# Nanobody variants against a pyruvate dehydrogenase lipoyl-binding domain

Target sequence: IVEVNVPDIGGDEVNVTEIMVAVGDTITEEQSLITVEGDKASMEVPAPFGGVVKEILVKSGDKVSTGSLIMRFE

Starting nanobody (VHH) sequence: DVQLVESGGGLVQPGGSLRLSCAASGRSIDDYTVGWFRQAPGKEREFIGAIQWRWSVPYYALSEKGRFTISRDNSKNTLYLQMNSLRPEDTAVYYCAAEESFKGLDPDDYDYWGQGTLVTVSS

Structure prediction before any mutation:
Amino acid sequence: IVEVNVPDIGGDEVNVTEIMVAVGDTITEEQSLITVEGDKASMEVPAPFGGVVKEILVKSGDKVSTGSLIMRFE
Amino acid sequence: DVQLVESGGGLVQPGGSLRLSCAASGRSIDDYTVGWFRQAPGKEREFIGAIQWRWSVPYYALSEKGRFTISRDNSKNTLYLQMNSLRPEDTAVYYCAAEESFKGLDPDDYDYWGQGTLVTVSS
């Protein structure tokens, strides 16, 4: 089981707007996991490494920042 | 210091496509967060999107409607803006810009700017 954290997106807290994957999906490195929005821009957050989604710990509407735990892979 | 030169602007019909280029010199483009802005006549400069130097995935302004794609080619030291489904309201001077430190998803003033390339969308 490997923890998946939000990579460097600056110092700001942002809102999760979309979860792009589901438990059981096989993910490749840099595959988009979630969409986040700041005040003026949005970004698809890429996977830092590949794996199989074991657990999704965030939902649309949640706030995240650099280093936030969002998922666990196996 | 990095120098930025935009190219690829011109006249295009509504519904058309254009690919803008931003050639960098002096420093490698992958040392910077690099992005695109535009300024229509009588309007403030508007952020379009950028690529953080640590990532291959671009990010976009909330006003961006998914018609524009930003990419970077480090081997050519060049940033690109692919614009599709162009509309008359996309008429503007398009600027490439670079900042030395990534400041987050909400863009602040950039450190380095090109002189701009004019895109006119008209029949």
């Amino acid at each position: 089981i490997v923890e998946v954290n939000v990579p460097d997106i600056g110092g700001d807290e942002v809102n999760v707007t979309e979860i792009m994957v589901a438990v059981g999906d096989t993910i490749t490195e840099e595959q988009s996991l979630i969409t986040v929005e700041g005040d003026k821009a949005s970004m698809e957050v890429p996977a830092p490494f590949g794996g199989v989604v074991k657990e999704i710990l965030v939902k649309s509407g949640d706030k995240v920042s650099t280093g936030s735990l969002i998922m666990r892979f196996e | 210091d990095v120098q930025l030169v935009e190219s690829g602007g011109g006249l295009v019909q509504p519904g058309g496509s254009l690919r803008l280029s931003c050639a960098a010199s002096g420093r490698s483009i992958d040392d910077y967060t690099v992005g695109w802005f535009r300024q229509a006549p009588g309007k403030e400069r508007e952020f379009i999107g950028a690529i953080q130097w640590r990532w291959s995935v671009p990010y976009y302004a909330l006003s961006e409607k998914g018609r524009f794609t930003i990419s970077r080619d480090n081997s050519k030291n060049t940033l690109y803006l692919q614009m599709n489904s162009l509309r008359p309201e996309d008429t503007a001077v398009y600027y490439c810009a670079a900042e030395e430190s990534f400041k987050g998803l909400d863009p602040d003033d950039y450190d380095y700017w090109g002189q701009g390339t004019l895109v006119t969308v008209s029949s």

The target was the lipoyl-binding domain of the dihydrolipoyllysine-residue acetyltransferase component of the Haemophilus influenzae pyruvate dehydrogenase complex. All structures and binding effects described here were computed, not measured. Numbering is sequential along each chain and follows no antibody scheme. Residues belong to the binder unless marked as the target's.

The site combined a target strand, S42 to P46, with loops around target D8 and K40. In the starting design, CDR2 reached target P7, D8, E30, M43 and P46. Framework Y60 paired its backbone with target S42, and L62 rested against target E37, K40, A41 and S42. CDR3 lay across both loops. Each trial modified the template, meaning the best design up to that point.

## CDR3 and CDR2 at the target loops

Trial 1 made G104->Q in CDR3, where glycine had grazed target I9 and G10. The variant was predicted to bind far less strongly than the template. No reliable pose emerged, but the loop may have needed glycine's small size or backbone freedom.

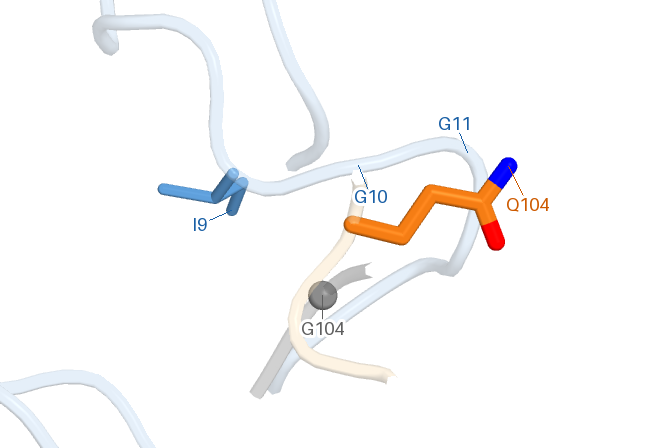
G104->Q near target I9, G10 and G11, with the old side chain gray, the new one orange and target residues blue. Dashes in these pictures mark polar contacts in a single prediction; the text follows the consensus of the predictions, so the two can differ.

Trial 2 made D106->S. This CDR3 aspartate had hydrogen-bonded to the backbone of target D39 and K40, despite the nearby negative charges of target D12 and D39. Predicted affinity was lower than the template's, and the pose was uncertain. Those hydrogen bonds may have outweighed the repulsion.

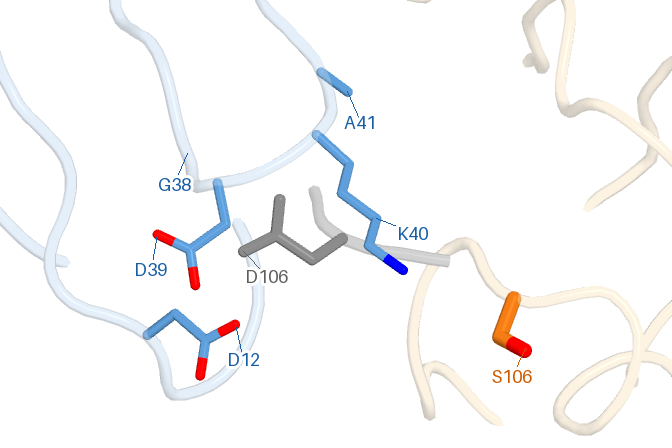
D106->S laid onto the template's pose, near target D12, D39 and K40.

Trial 3 combined G104->V + L105->F, replacing the glycine beside target I9 and a CDR3 leucine nestled against target V14, V36 and M43. This form was modelled to perform far worse than the template and could not be placed reliably. Added bulk at either position might have crowded the interface.

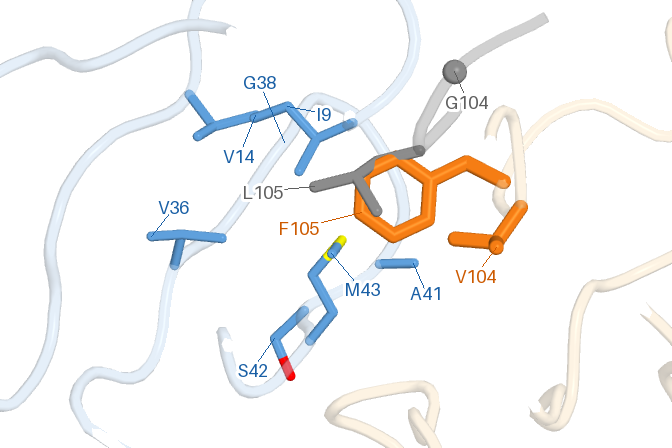
G104->V + L105->F near target I9, V14, V36 and M43.

Trial 4, V57->W + L105->I, changed the same leucine along with a CDR2 valine that had no persistent contact. Computed binding was far weaker than the template's. Without a dependable pose, the large indole and the altered branching at 105 both remained possible causes.

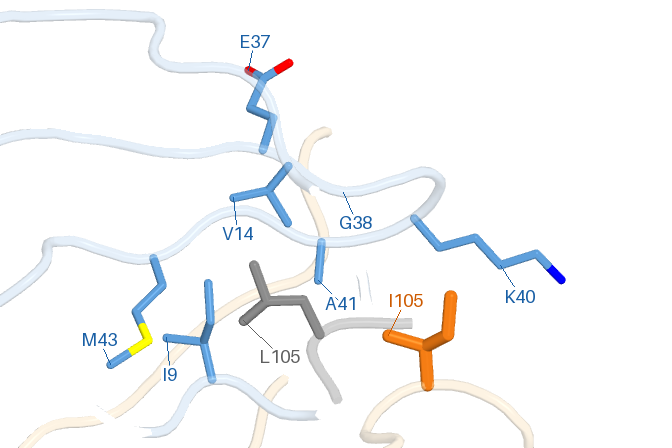
L105->I laid onto the template's pose, near target I9, V14 and M43.

Trial 5 made Q52->R + W55->L in CDR2. Q52 had brushed target D8, while W55 had covered target P7, M43 and P46. Predicted affinity was far below the template's. No pose was well defined, so lost aromatic packing could not be distinguished from a poorly accommodated arginine.

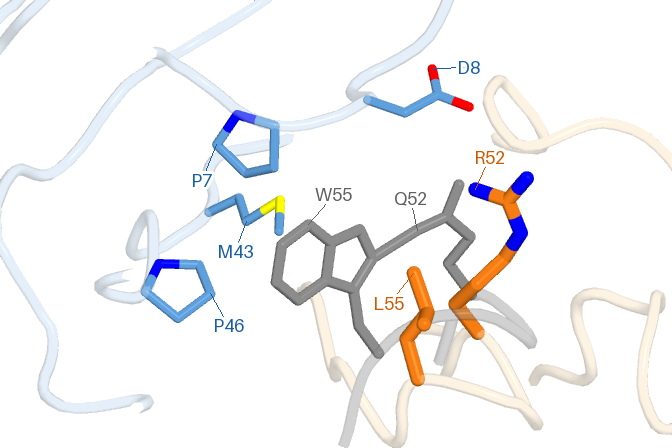
Q52->R + W55->L laid onto the template's pose, near target P7, D8, M43 and P46.

Trial 6, R54->Y + G104->D + D106->Q, changed a CDR2 arginine salt-bridged to target D8 and the CDR3 residues beside target G10 and D39. This form was expected to perform far worse than the template, and its placement was unresolved. Removing a positive charge and placing an aspartate near an acidic loop could both have contributed.

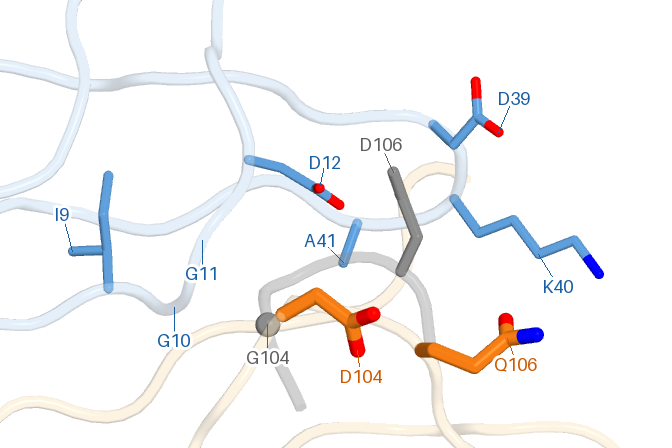
G104->D + D106->Q near target G10, D12, D39 and K40.

Trial 7 tested L105->F alone, at the contact with target V14, V36 and M43. The variant was predicted to bind far less strongly than the template, with no trustworthy pose. Phenylalanine was therefore enough to cause a large loss, perhaps because its rigid ring fitted this hydrophobic patch poorly.

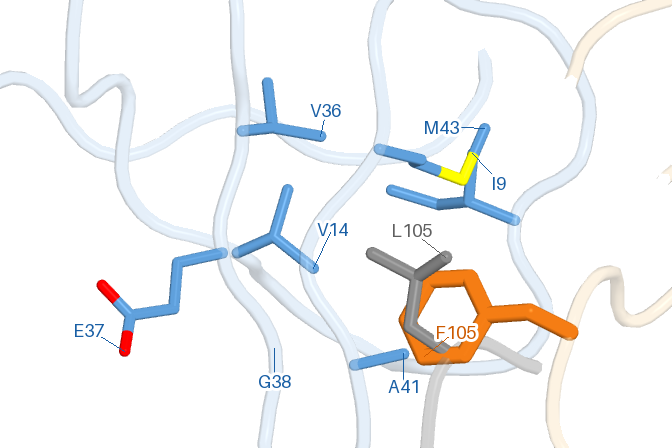
L105->F near target V14, V36 and M43.

## The target strand and its flanks

Trial 8 made P58->K in CDR2, where proline had lacked a stable contact. Predicted affinity was higher, and the variant replaced the starting design as template. K58 lay against target E44 and formed a backbone hydrogen bond with it. Proline lacks an amide hydrogen and restricts the backbone, so its removal probably allowed longer strand pairing.

The pose also shifted. S56 gained packing against target E30 and P46, and V57 against target P7. W55 left target M43 and P46, and L62 lost its backbone bond to target K40.

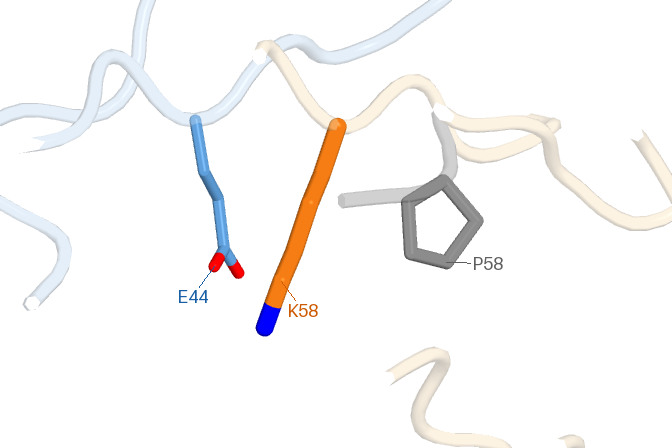
P58->K beside target E44.

Trial 9 made L105->W, with the leucine now resting on target K40 and A41. This form was modelled to perform worse than the template. Tryptophan kept no lasting contact, suggesting that it was too large to settle there. S56 also lost target P46, although Q52 gained a hydrogen bond to the target D8 backbone and V57 reached target M43.

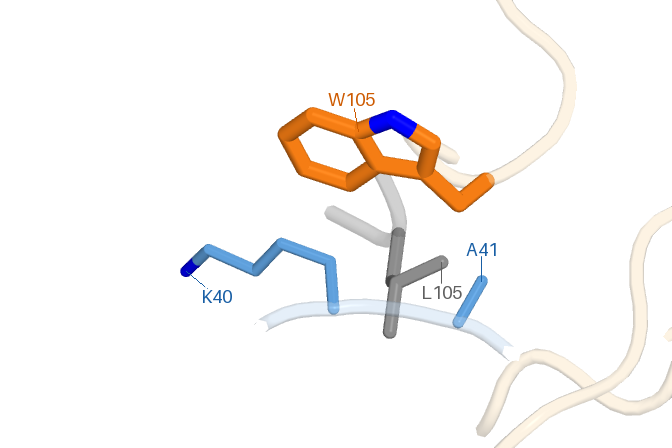
L105->W near target K40 and A41.

Trial 10 combined W55->L + S56->A. The tryptophan had touched target P7 and D8, and the serine had hydrogen-bonded to target E30. The variant was predicted to bind more strongly and became the template. L55 retained target D8, while A56 still packed against target E30 and P46. Neither the indole nor the hydroxyl appeared necessary in this pose, though the gain could not be assigned to one mutation.

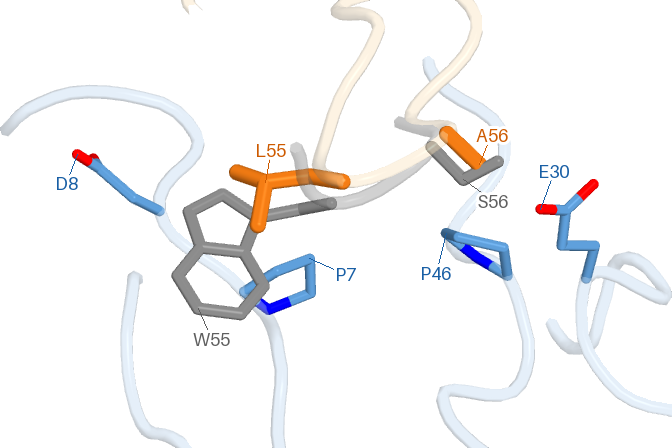
W55->L + S56->A near target P7, D8, E30 and P46.

Trial 11 made S101->N + F102->L at CDR3 positions with no sustained contact in the template. Predicted affinity was similar, and the template was kept. Neither new residue engaged the target, which probably explained the tolerance.

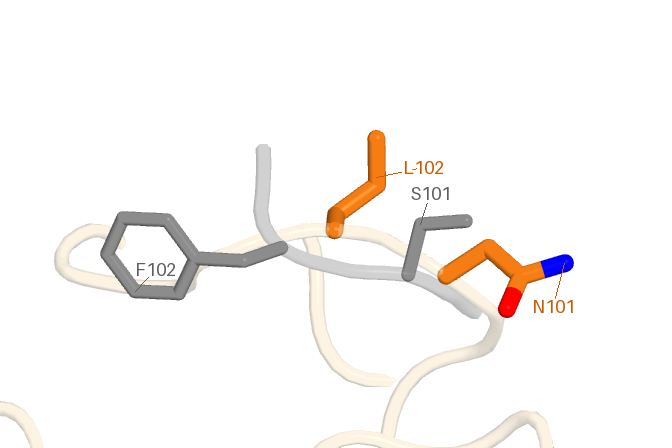
S101->N + F102->L, with no target residue close enough to draw.

Trial 12 combined A56->L + K58->E + L105->E. A56 had contacted target E30 and P46, K58 target E44, and L105 target K40. This form was computed to perform far worse than the template and had no dependable pose. Two new carboxylates facing an acidic target, or crowding at 56, were plausible causes.

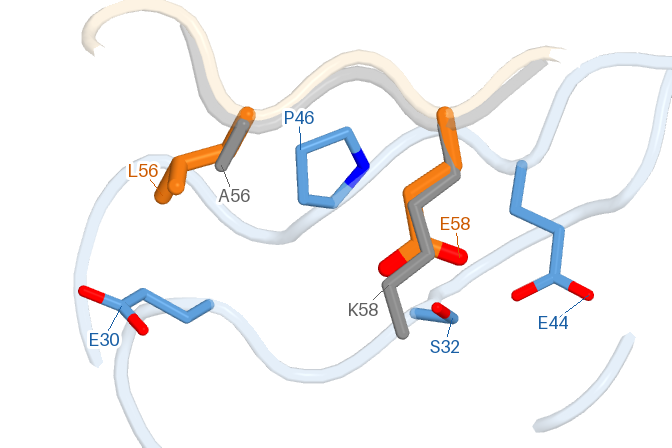
A56->L + K58->E near target E30, S32, E44 and P46.

## CDR2 around target P7 and M43

Trial 13, L55->H + V57->A, replaced the leucine on target D8 and the valine on target P7 and I9. The variant was predicted to bind less strongly than the template. H55 touched target P7, A57 touched target P46, and Q52 hydrogen-bonded to the target D8 backbone. These contacts may not have compensated for valine's hydrophobic packing.

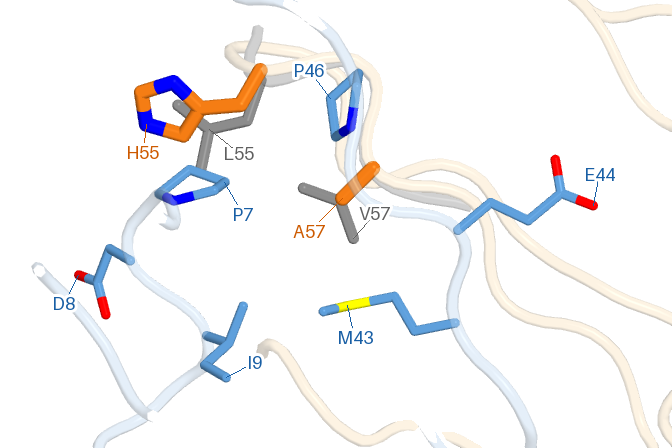
L55->H + V57->A near target P7, D8, I9 and P46.

Trial 14 made A56->V + K58->V at the contacts with target E30, P46 and E44. Predicted affinity was lower than the template's. V56 kept both partners, whereas V58 kept the backbone bond to target E44 without the packing. A salt bridge from binder K65 to target E37 also disappeared. Valine may have been too short at 58, although its effect was not isolated.

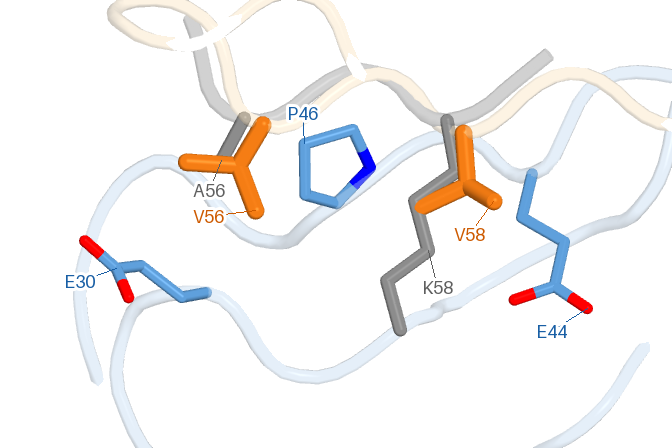
A56->V + K58->V near target E30, E44 and P46.

Trial 15, K58->R + Y59->Q, changed the CDR2 residues lying on target E44 and M43. This form was modelled to perform worse than the template. R58 kept the backbone bond and added a salt bridge to target E44 and a hydrogen bond to target S32. Q59 and V57 both touched target M43, but A56 lost target P46. Losing the aromatic ring may have cost more than the exposed polar contacts returned.

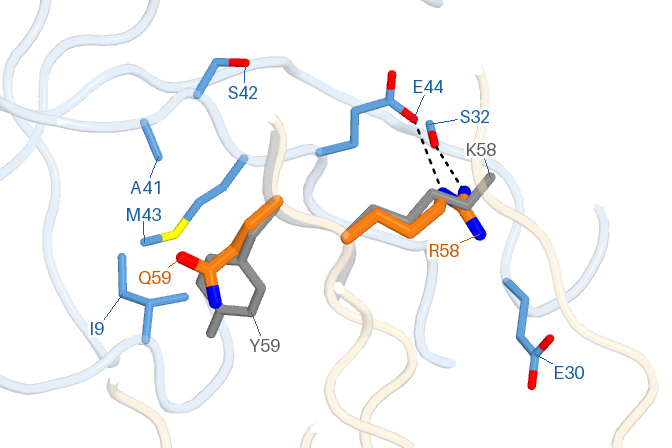
K58->R + Y59->Q near target S32, M43 and E44.

Trial 16 combined V57->T + Y59->F, at residues touching target P7, I9 and M43. Computed binding was weaker than the template's. F59 stayed on target M43, but T57 only skimmed target P7, E44 and P46. A hydroxyl probably suited this nonpolar patch poorly, though the change at 59 could also have mattered.

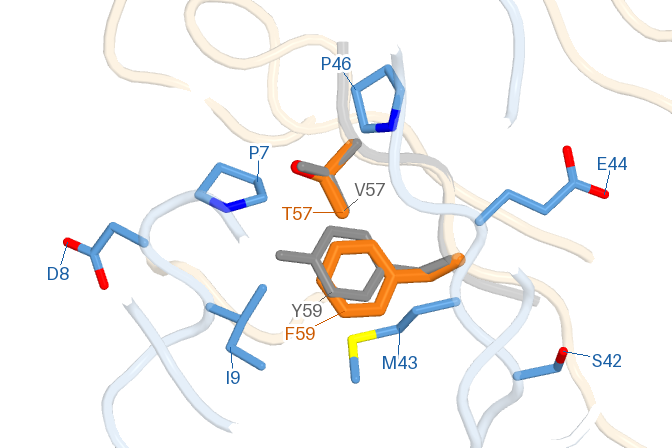
V57->T + Y59->F near target P7, I9, M43 and P46.

## The edges at target E30 and K40

Trial 17 made T33->A + A56->G + D106->E. A56 had rested on target E30 and P46, while T33 in CDR1 and D106 had no regular contact in the template. Predicted affinity was higher, and all three mutations were carried forward. A33 and E106 remained unengaged, G56 only grazed target E44 and P46, and V57 gained packing against target M43. These contacts did not clearly explain the improvement.

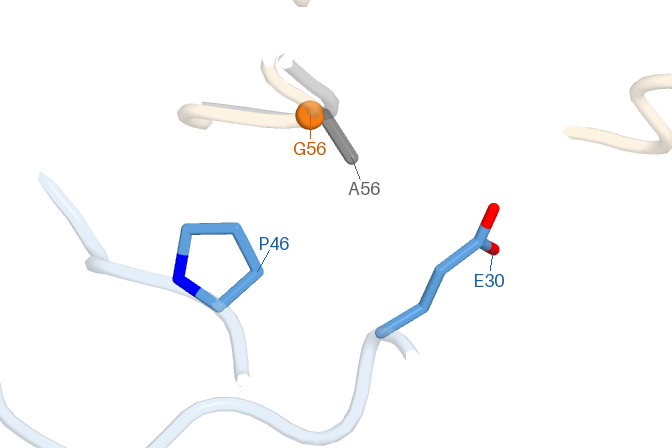
A56->G near target E30 and P46.

Trial 18, G56->A + L105->I, changed that lightly touching glycine and the leucine on target K40. This form was predicted to perform better and became the template. A56 regained target E30 and P46, while I105 made only marginal contact with target K40. The restored methyl group may have helped, but neither mutation was tested alone.

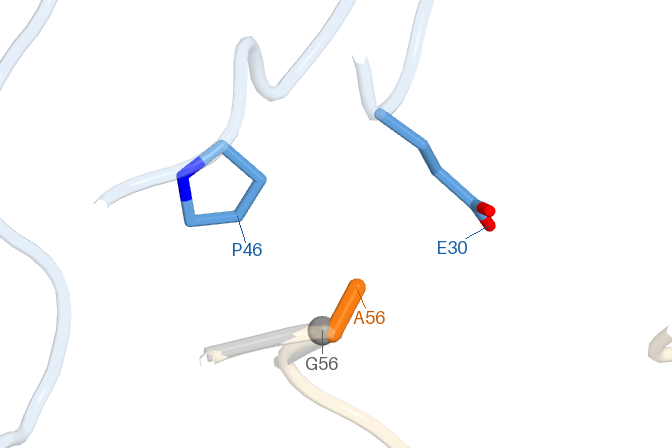
G56->A near target E30 and P46.

## The whole interface

The best design came from trial 18 and carried T33->A + W55->L + S56->A + P58->K + L105->I + D106->E. Its predicted binding was far better than the starting design's, and its interface was modelled with confidence.

Final sequence: DVQLVESGGGLVQPGGSLRLSCAASGRSIDDYAVGWFRQAPGKEREFIGAIQWRLAVKYYALSEKGRFTISRDNSKNTLYLQMNSLRPEDTAVYYCAAEESFKGIEPDDYDYWGQGTLVTVSS

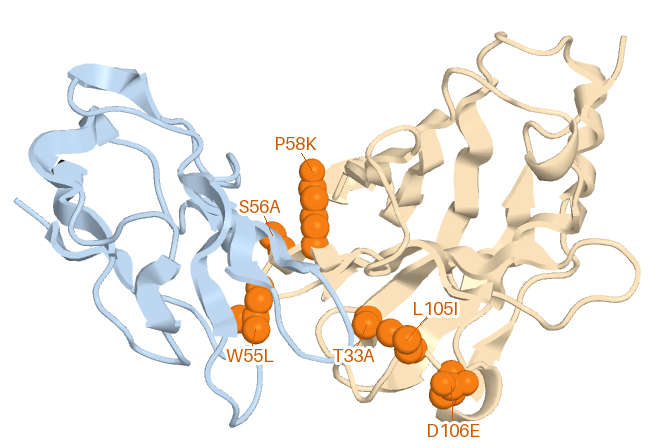
The final complex, with the target pale blue, the binder pale orange and side chains that differ from the start as orange spheres.

The predictions favored a binder that paired its backbone with the target strand, through position 58 to target E44 and Y60 to target S42. Lysine was preferred to proline at 58. Around this pairing they favored nonpolar packing: leucine at 55 on target D8, a small alanine at 56 on target E30 and P46, valine at 57 on target P7, I9 and M43, and tyrosine at 59 on target A41 and M43. These four preferences came from combined mutations and were less certain. Framework L62, against target E37 and K40 to S42, and R72, salt-bridged to target E30, completed the interface but were never varied.

The predictions disfavored large aromatic residues at 105 and, in the starting pose, replacement of G104 or serine at 106. They also disfavored combinations that enlarged residue 56, made residue 57 smaller or polar, or added negative charge facing this acidic target.